Antibody variants against a Delftia nitrile hydratase beta subunit domain-containing protein

The surface this antibody Fv covers is mostly loops, with some helix and strand, and mixes aromatic and charged side chains. Structures and outcomes here are computed, not measured. Residues are numbered sequentially along each chain, and each variant is compared with the parent sequence, the best design up to that point.

Target: MPAMPIDPTHPKHTVHQRVVAGFAGHWKAHGDKYPQRFRLPPEELYHLDHVMHKGEHPGTMWGVPLDADPNTRGEMIAIDGTVVSIAPADPAPAA

Starting antibody: VH: EVQLLESGGGVVQPGGSLRLSCAASGFSLFYSMMNWVRQAPGRGLEWVSAIFGVVDKEYYADSVKGRFTISRDNSKNTLYLQMNSLRAEDTAVYYCAKHSYEYSDGKRIIKLPYWGQGTLVTVSS VL: DIVMTQSPLSLPVTPGEPASISCRSSQSLVDDNGQNKLDWYLQKPGQSPQLLIYLASNRESGVPDRFSGSGSGTDFTLKISRVEAEDVGVYYCMQGLTTKLTFGQGTRLEIK

Computed backbone of the complex, before any changes:
């Protein structure tokens, strides 16, 4: 993927793009502040930890914890506690 | 292990240009906030510029805004500082520096522990 | 910009004696999590800066326990309980509250 700005409302984003878009949306909505945490399907968390970024600490990104949750399709917990979906879009309908 | 290696320093005349490089290893430059910090001979540390890689957000000190451009090449894992319209006061050792991020005891911890060895830029006629 | 002011700028010290360096900021360095975004660095002669203390009072790994940091808000102190010869160099405070980082002027510690 080219290093382009990410729009969290765009239906084609990968898990790393969705997490980054979550950060970007949070910065815009909350004065450049960071969210409390993310919750991701375990497979997606594994992908981030082992493929995308070998950050200083596994299970975090920019100091924000990334929790495995088999019952979510992707969530961000905002600084104010609001739950924001970062789930992937549903498959595109047939043409 | 994180390693940073600056290069591209040298002697230029006022009004000239140089491009500095910072070769990075042991981490992904794309996901990191990177800084350039300079130190004039016998003087203190002065922050110059930063790039917040994944969102391509660039920051500049007022003293260099419009003259310097920070950039990166992810395929080479290399940070750059393009310096144009150089002035005598730009003479300094230039460092690249990398933040580290931790989460401990319910709190985010942001540090700037990794610095390269520096590269000397001399602007003189 | 947040201005950082250090004192003293020159600090001659007898080995084995304590040393104290003050750093003041033009505005509070407390972030939304209640953390003081103030770090201390040592630059030994001919070397790059090395992190000593982060978030006002936490020692970086490998830093001897004779170094301690304290303070909050706008007023911070670095103390060395017993100065050793290897402590010679220039000490800088740095604020990390904003993306535009700013440093104090530096305090040159020398053995007298």
């Amino acid at each position: 993927m080219p290093a382009m700005p990410i729009d969290p409302t765009h239906p084609k984003h990968t898990v790393h793009q969705r997490v980054v878009a979550g950060f970007a949306g949070h910065w815009k909505a909350h004065g450049d502040k960071y969210p409390q945490r993310f919750r991701l399907p375990p497979e997606e968390l594994y992908h981030l930890d082992h493929v995308m970024h070998k950050g200083e600490h596994p299970g975090t990104m920019w100091g924000v914890p990334l929790d495995a949750d088999p019952n979510t399709r992707g969530e961000m917990i905002a600084i104010d506690g609001t739950v924001v979906s970062i789930a992937p879009a549903d498959p595109a309908p047939a043409a | 292990e994180v390693q940073l290696l600056e290069s591209g320093g040298g002697v230029v005349q006022p009004g000239g240009s140089l491009r500095l490089s910072c070769a990075a290893s042991g981490f992904s430059l794309f996901y990191s906030m990177m800084n350039w910090v300079r130190q004039a001979p016998g003087r203190g540390l002065e922050w110059v510029s930063a790039i917040f890689g994944v969102v391509d957000k660039e920051y500049y000190a007022d003293s260099v805004k419009g003259r310097f451009t920070i950039s990166r090449d992810n395929s080479k894992n290399t940070l750059y500082l393009q310096m144009n319209s150089l002035r005598a006061e730009d003479t300094a050792v230039y460092y690249c520096a990398k933040h580290s991020y931790e989460y401990s005891d319910g709190k985010r911890i942001i540090k700037l522990p990794y610095w390269g060895q520096g590269t000397l830029v001399t602007v003189s006629s | 910009d947040i201005v950082m002011t250090q004192s003293p700028l020159s600090l001659p010290v007898t080995p084995g004696e304590p040393a104290s360096i003050s750093c003041r900021s033009s505005q509070s360095l407390v972030d939304d999590n209640g953390q003081n975004k103030l770090d201390w660095y040592l630059q030994k002669p001919g070397q790059s800066p090395q992190l000593l203390i982060y978030l006002a009072s936490n020692r970086e790994s490998g830093v001897p326990d004779r170094f301690s940091g304290s303070g909050s808000g706008t007023d911070f102190t670095l103390k060395i309980s017993r100065v050793e010869a290897e402590d010679v160099g220039v000490y800088y405070c740095m604020q990390g509250l904003t993306t535009k980082l700013t440093f104090g002027q530096g305090t040159r510690l020398e053995i007298k």

What follows from VH F30W and Y31R, when Phe30 has no steady contact and Tyr31 lies against target His53 and Met61, its backbone hydrogen-bonding to Trp62? Computed binding goes down, and no reliable complex emerges. Arginine may substitute poorly for the ring.

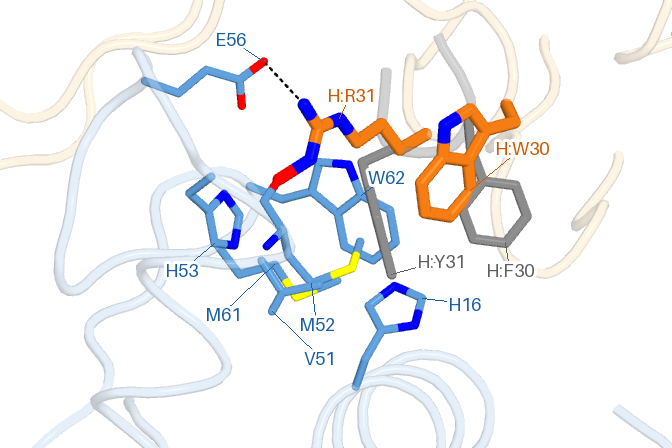
VH Y31R and F30W near target His53, Met61 and Trp62, with old side chains gray, new ones orange and target residues blue. Dashes in these pictures mark polar contacts in a single prediction; the text counts only contacts that most of the models share.

VH Ser28 makes no lasting contact, while Tyr103 rests on target Pro65, so how do S28A and Y103R fare? The variant ranks lower, its placement uncertain. Aromatic rings stack well on proline, which arginine may not reproduce.

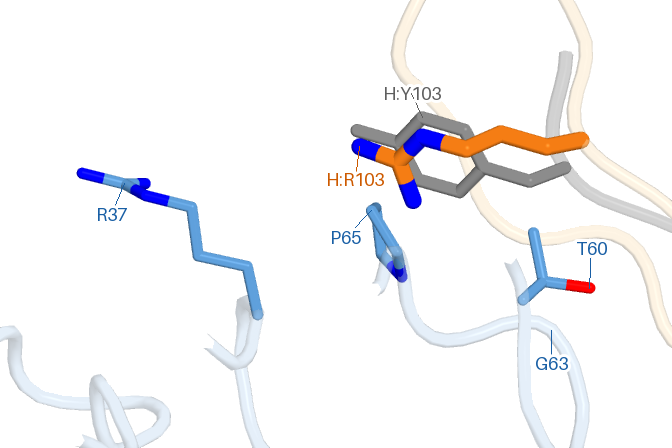
VH Y103R near target Arg37 and Pro65.

What about VH F52M, Y101G and R108K? Phe52 touches target Trp27 and Trp62, Tyr101 touches Trp62, and Arg108 meets Tyr34 and Gly63 while hydrogen-bonding to the Trp62 backbone. The set is predicted to be deleterious, with no dependable pose. Glycine removes a ring and lysine has fewer hydrogen-bond donors, either of which could matter.

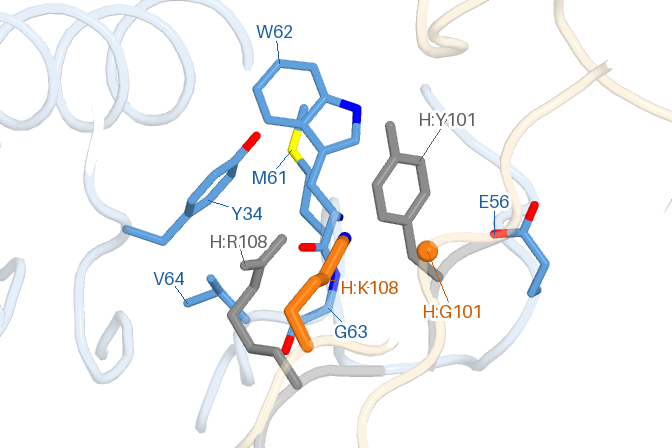
VH R108K and Y101G near target Tyr34 and Trp62, overlaid on the parent's pose.

Can asparagine serve throughout VH Y31N, S100N and Y103N, replacing tyrosines on target Met61 and Pro65 and a serine without steady contact? Computed binding drops, and the docking is unresolved. Small amides probably cannot cover what the rings did.

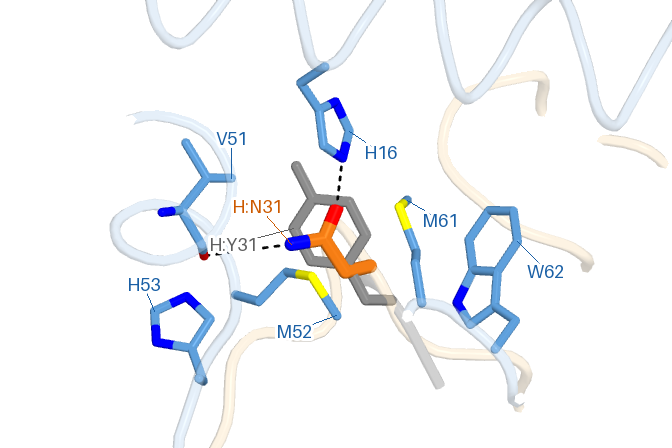
VH Y31N near target His53, Met61 and Trp62.

How do VH V54R, Y101E and Y103R compare with a valine on target Val20 and Trp62 and tyrosines on Trp62 and Pro65? They rank lower and yield no trustworthy structure. Charges are probably costly against these nonpolar partners.

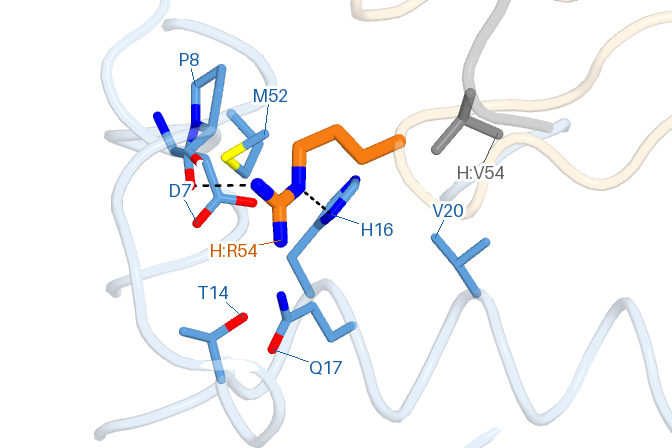
VH V54R near target His16, Gln17 and Val20.

What of VH Y31S, V54W and S100R, where Tyr31 covers target His53 and Met61, Val54 meets Val20 and Trp62, and Ser100 has no regular partner? Computed binding falls, leaving the pose in doubt. Serine may leave a gap, or tryptophan may crowd the valine's site.

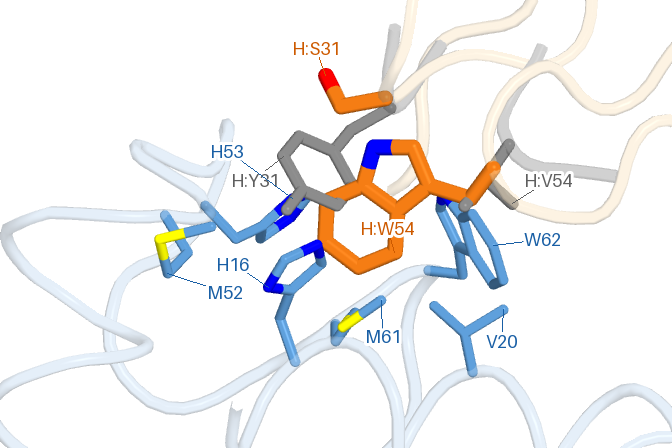
VH V54W and Y31S near target Val20, Met61 and Trp62.

What happens with VH F52M, Y101F and I110V, given that Phe52 touches target Trp27 and Trp62, Tyr101 touches Trp62, and Ile110 has no stable contact? The variant ranks far higher and becomes the parent sequence. Met52 and Phe101 keep the same partners, and Val110 gains none. Flexible methionine and a ring without a hydroxyl may fit the tryptophans better, but the contacts do not explain so large a change.

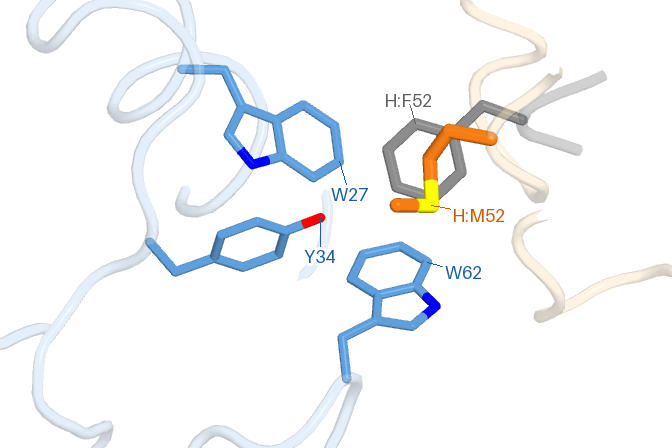
VH F52M near target Trp27, Tyr34 and Trp62.

With VH Tyr59 grazing target Asp32, Phe101 on Trp62 and Tyr103 on Pro65, what do Y59G, F101S and Y103F do? Computed binding goes down sharply. Gly59 loses touch, while Ser101 and Phe103 keep their partners. Serine probably covers too little of the tryptophan.

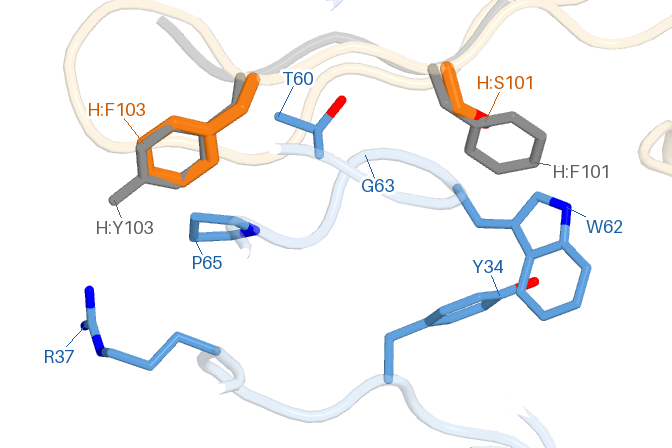
VH F101S and Y103F near target Trp62 and Pro65.

How do VH Y31F and F101L fare with VL D32T? VH Tyr31 now hydrogen-bonds to target His16 and lies against Met52 and Met61, and VH Phe101 contacts Trp62. VL Asp32 touches target Ile79 and forms a salt bridge with Lys33. The variant ranks much lower, without a credible pose. Losing the hydroxyl, the ring or the charge could each contribute.

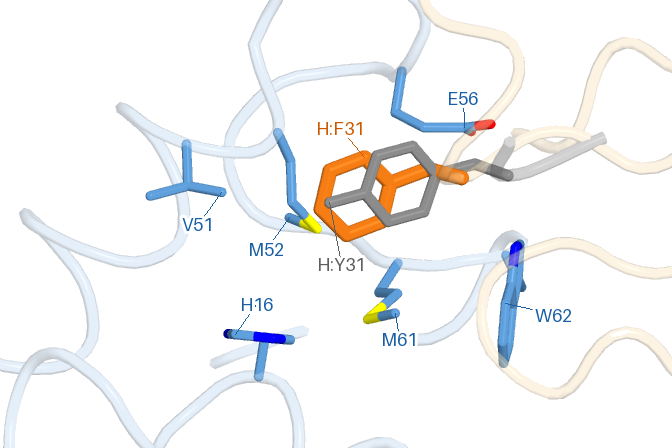
VH Y31F near target His16, Met52 and Met61.

And VH Y31F with VL D32F, changing those same partners of target His16 and Lys33? The pair is predicted to be deleterious. VH Phe31 keeps its packing and backbone bond and adds target Val51, but cannot hydrogen-bond to His16. VL Phe32 retains only target Ile79, and VH Val54 leaves Trp62. Extra nonpolar surface apparently does not repay the lost polar bonds.

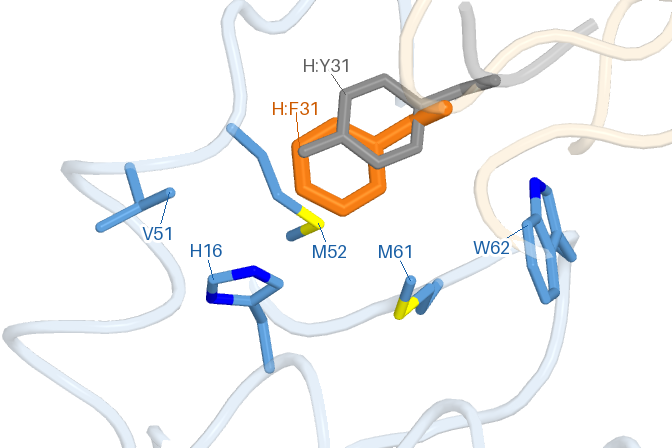
VH Y31F near target His16, Val51 and Met52.

What comes of VH S100T and VL N33D, when the serine only brushes target Glu56 and the asparagine has no steady partner? Computed binding goes up, and both mutations are kept. Neither new residue makes a lasting contact, but VL Asp31 gains a salt bridge to target Lys33. A more acidic loop may suit that lysine.

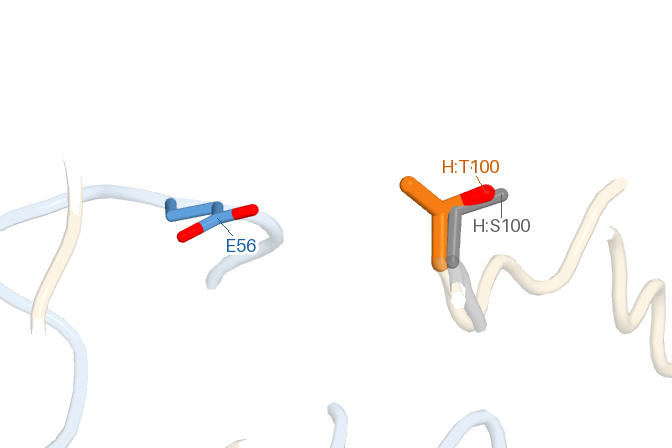
VH S100T near target Glu56.

How do VH F101E and Y103K with VL D31L rank, replacing the rings on target Trp62 and Pro65 and an aspartate paired with Lys33? They rank far lower, with no convincing complex. The chemistry seems mismatched, putting charges against nonpolar rings and leucine against a charge.

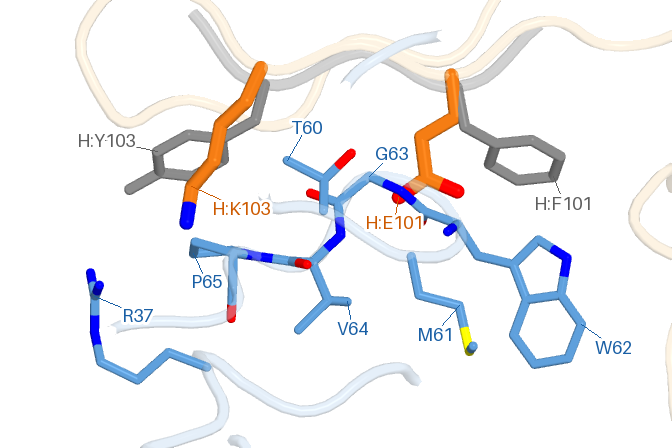
VH F101E and Y103K near target Trp62 and Pro65, overlaid on the parent's pose.

What about VH L29F and F30Y with VL G96S, where only Phe30 reaches the target, grazing His16? The set is predicted to be beneficial and enters the parent sequence. Tyr30 still only grazes, and the others stay out of steady contact. However, VH Met52 gains target Tyr34 and VH Tyr59 settles against target Asp32, suggesting an indirect effect on loop shape.

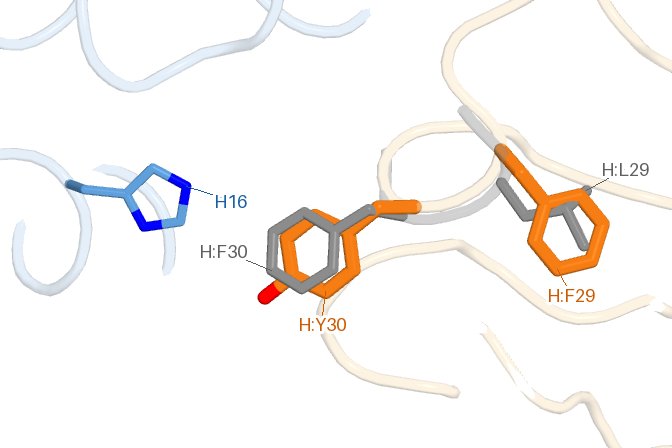
VH F30Y and L29F near target His16.

What results from VH M52F and K57M with VL V30I? VH Met52 touches target Trp27, Tyr34 and Trp62, VH Lys57 pairs with target Asp32, and VL Val30 has no regular contact. Computed binding falls steeply. VH Phe52 lacks the Tyr34 contact, and Met57 trades the salt bridge for target Val20, Ala24, Trp27 and Trp62. VH Tyr31, Val54 and Val55 lose their His16 hydrogen bond, Trp62 contact and Trp27 contact, respectively. Despite some new contacts, the binder seems to shift into a poorer fit.

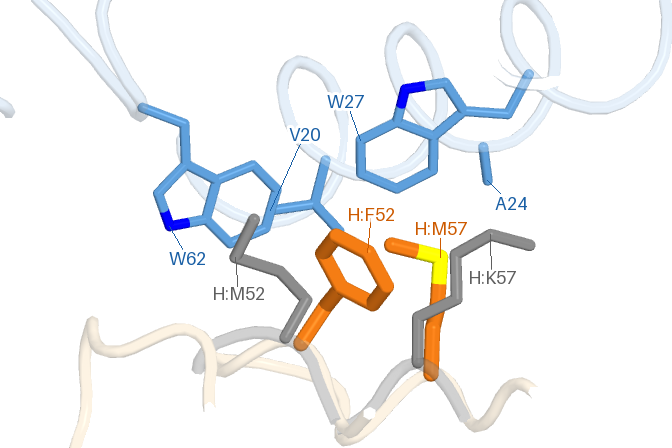
VH K57M and M52F near target Val20, Ala24, Trp27 and Trp62, with the parent overlaid on the variant's pose.

What do VH Y103V and R108L do, given Tyr103 on target Pro65 and Arg108 against Tyr34, Gly63 and the Trp62 backbone? They are predicted to be strongly deleterious, and the pose is indeterminate. Valine offers no ring and leucine no side-chain hydrogen bond, both plausible costs.

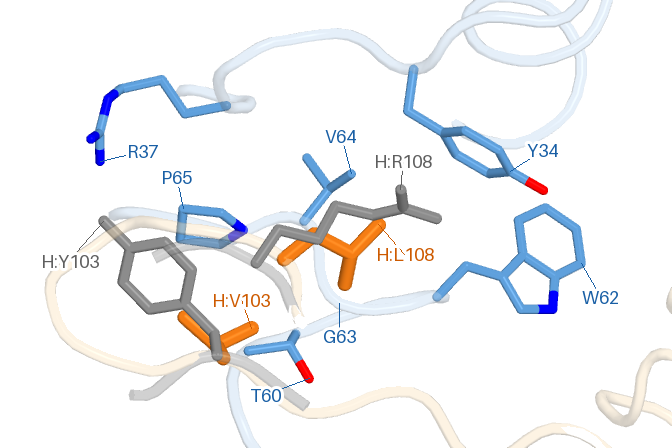
VH R108L and Y103V near target Tyr34, Trp62 and Pro65, overlaid on the parent's pose.

How do VH Y31P, H99Q and T100D fare, when Tyr31 engages target His16, Met52 and Trp62 and the other two skim Glu56? The variant ranks much lower. Pro31 keeps only the backbone bond to target Trp62, and Gln99 and Asp100 make no steady contact. VH Tyr59 and Glu102 also leave target Asp32 and His57. The missing tyrosine probably matters, and Asp100 may repel Glu56.

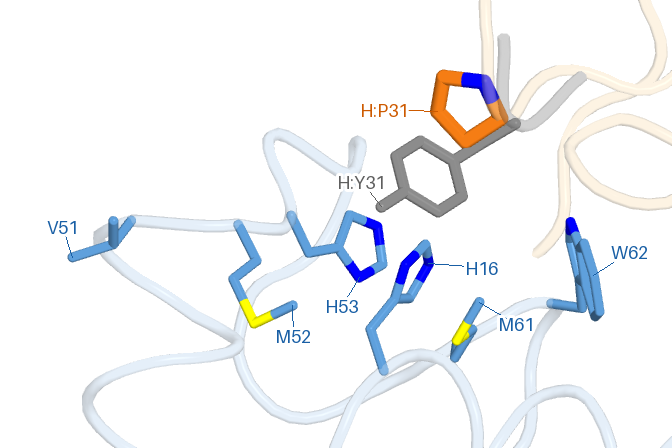
VH Y31P near target His16, Met52 and Trp62.

What about VH F101Q and Y103F with VL D32V? VH Phe101 touches target Trp62 and bonds through its backbone to His57, Tyr103 rests on Pro65, and VL Asp32 meets Lys33 and Ile79. Computed binding goes down markedly. Gln101 keeps Trp62 and swaps the His57 bond for one to Tyr34, while Phe103 keeps Pro65 and adds a backbone bond to Gly63. VL Val32 holds only Ile79, and VH Met52 loses Tyr34 and Trp62. New hydrogen bonds, here and elsewhere, seem not to offset the lost packing and salt bridge.

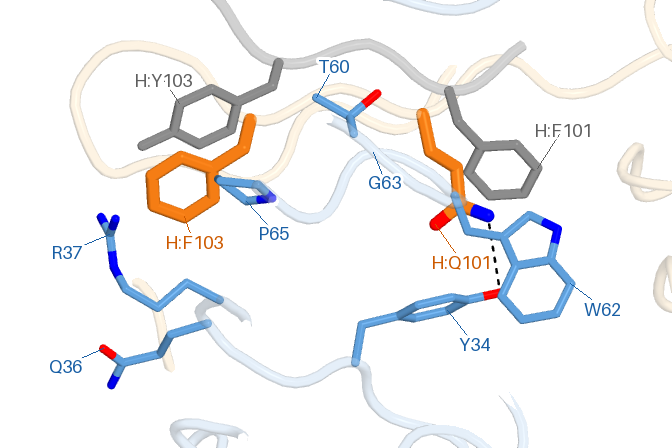
VH F101Q and Y103F near target Tyr34, Trp62, Gly63 and Pro65.

What follows from VH F101Y and R108S with VL L97R, when Phe101 meets target His57 and Trp62, Arg108 meets Tyr34, Trp62 and Gly63, and Leu97 has no stable partner? The variant ranks far lower, with no reliable placement. Tyr101 was compatible with a pose in the starting design, so losing Arg108 or adding VL Arg97 is the likelier cause.

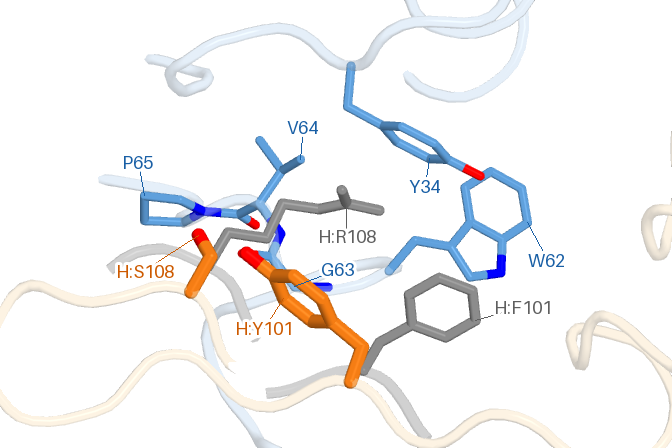
VH F101Y and R108S near target Tyr34, Trp62 and Gly63, overlaid on the parent's pose.

The best design carries VH L29F, F30Y, F52M, S100T, Y101F and I110V with VL N33D and G96S. It ranks far above the start, and its predicted interface is confident.

Final antibody: VH: EVQLLESGGGVVQPGGSLRLSCAASGFSFYYSMMNWVRQAPGRGLEWVSAIMGVVDKEYYADSVKGRFTISRDNSKNTLYLQMNSLRAEDTAVYYCAKHTFEYSDGKRIVKLPYWGQGTLVTVSS VL: DIVMTQSPLSLPVTPGEPASISCRSSQSLVDDDGQNKLDWYLQKPGQSPQLLIYLASNRESGVPDRFSGSGSGTDFTLKISRVEAEDVGVYYCMQSLTTKLTFGQGTRLEIK

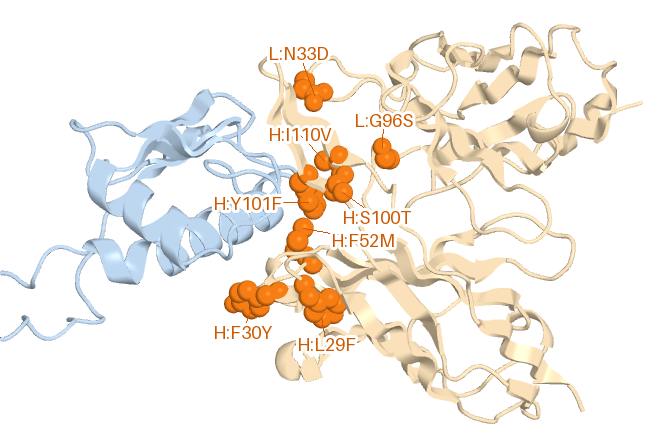
The final complex, with the target pale blue, the binder pale orange and side chains that differ from the start as orange spheres.

Mutations always came in groups, so preferences at single positions are inferences. The predictions favor nonpolar side chains around target Trp62 and Trp27: methionine at VH 52, valines at VH 54 and 55, and phenylalanine at VH 101. They also favor tyrosine at VH 31 to bond to target His16, tyrosine at VH 103 over Pro65, and arginine at VH 108 to reach the Trp62 backbone.

Around this core, the modelled interface pairs opposite charges: VL Asp31 and Asp32 with target Lys33, VH Lys57 with target Asp32, and VH Lys98 with target Glu56. The predictions argue against small or charged replacements for the contacting rings, against replacing VH Arg108, and against trading salt bridges for nonpolar packing. What this target appears to reward is conservative change in and beside the contact loops that leaves these anchors in place.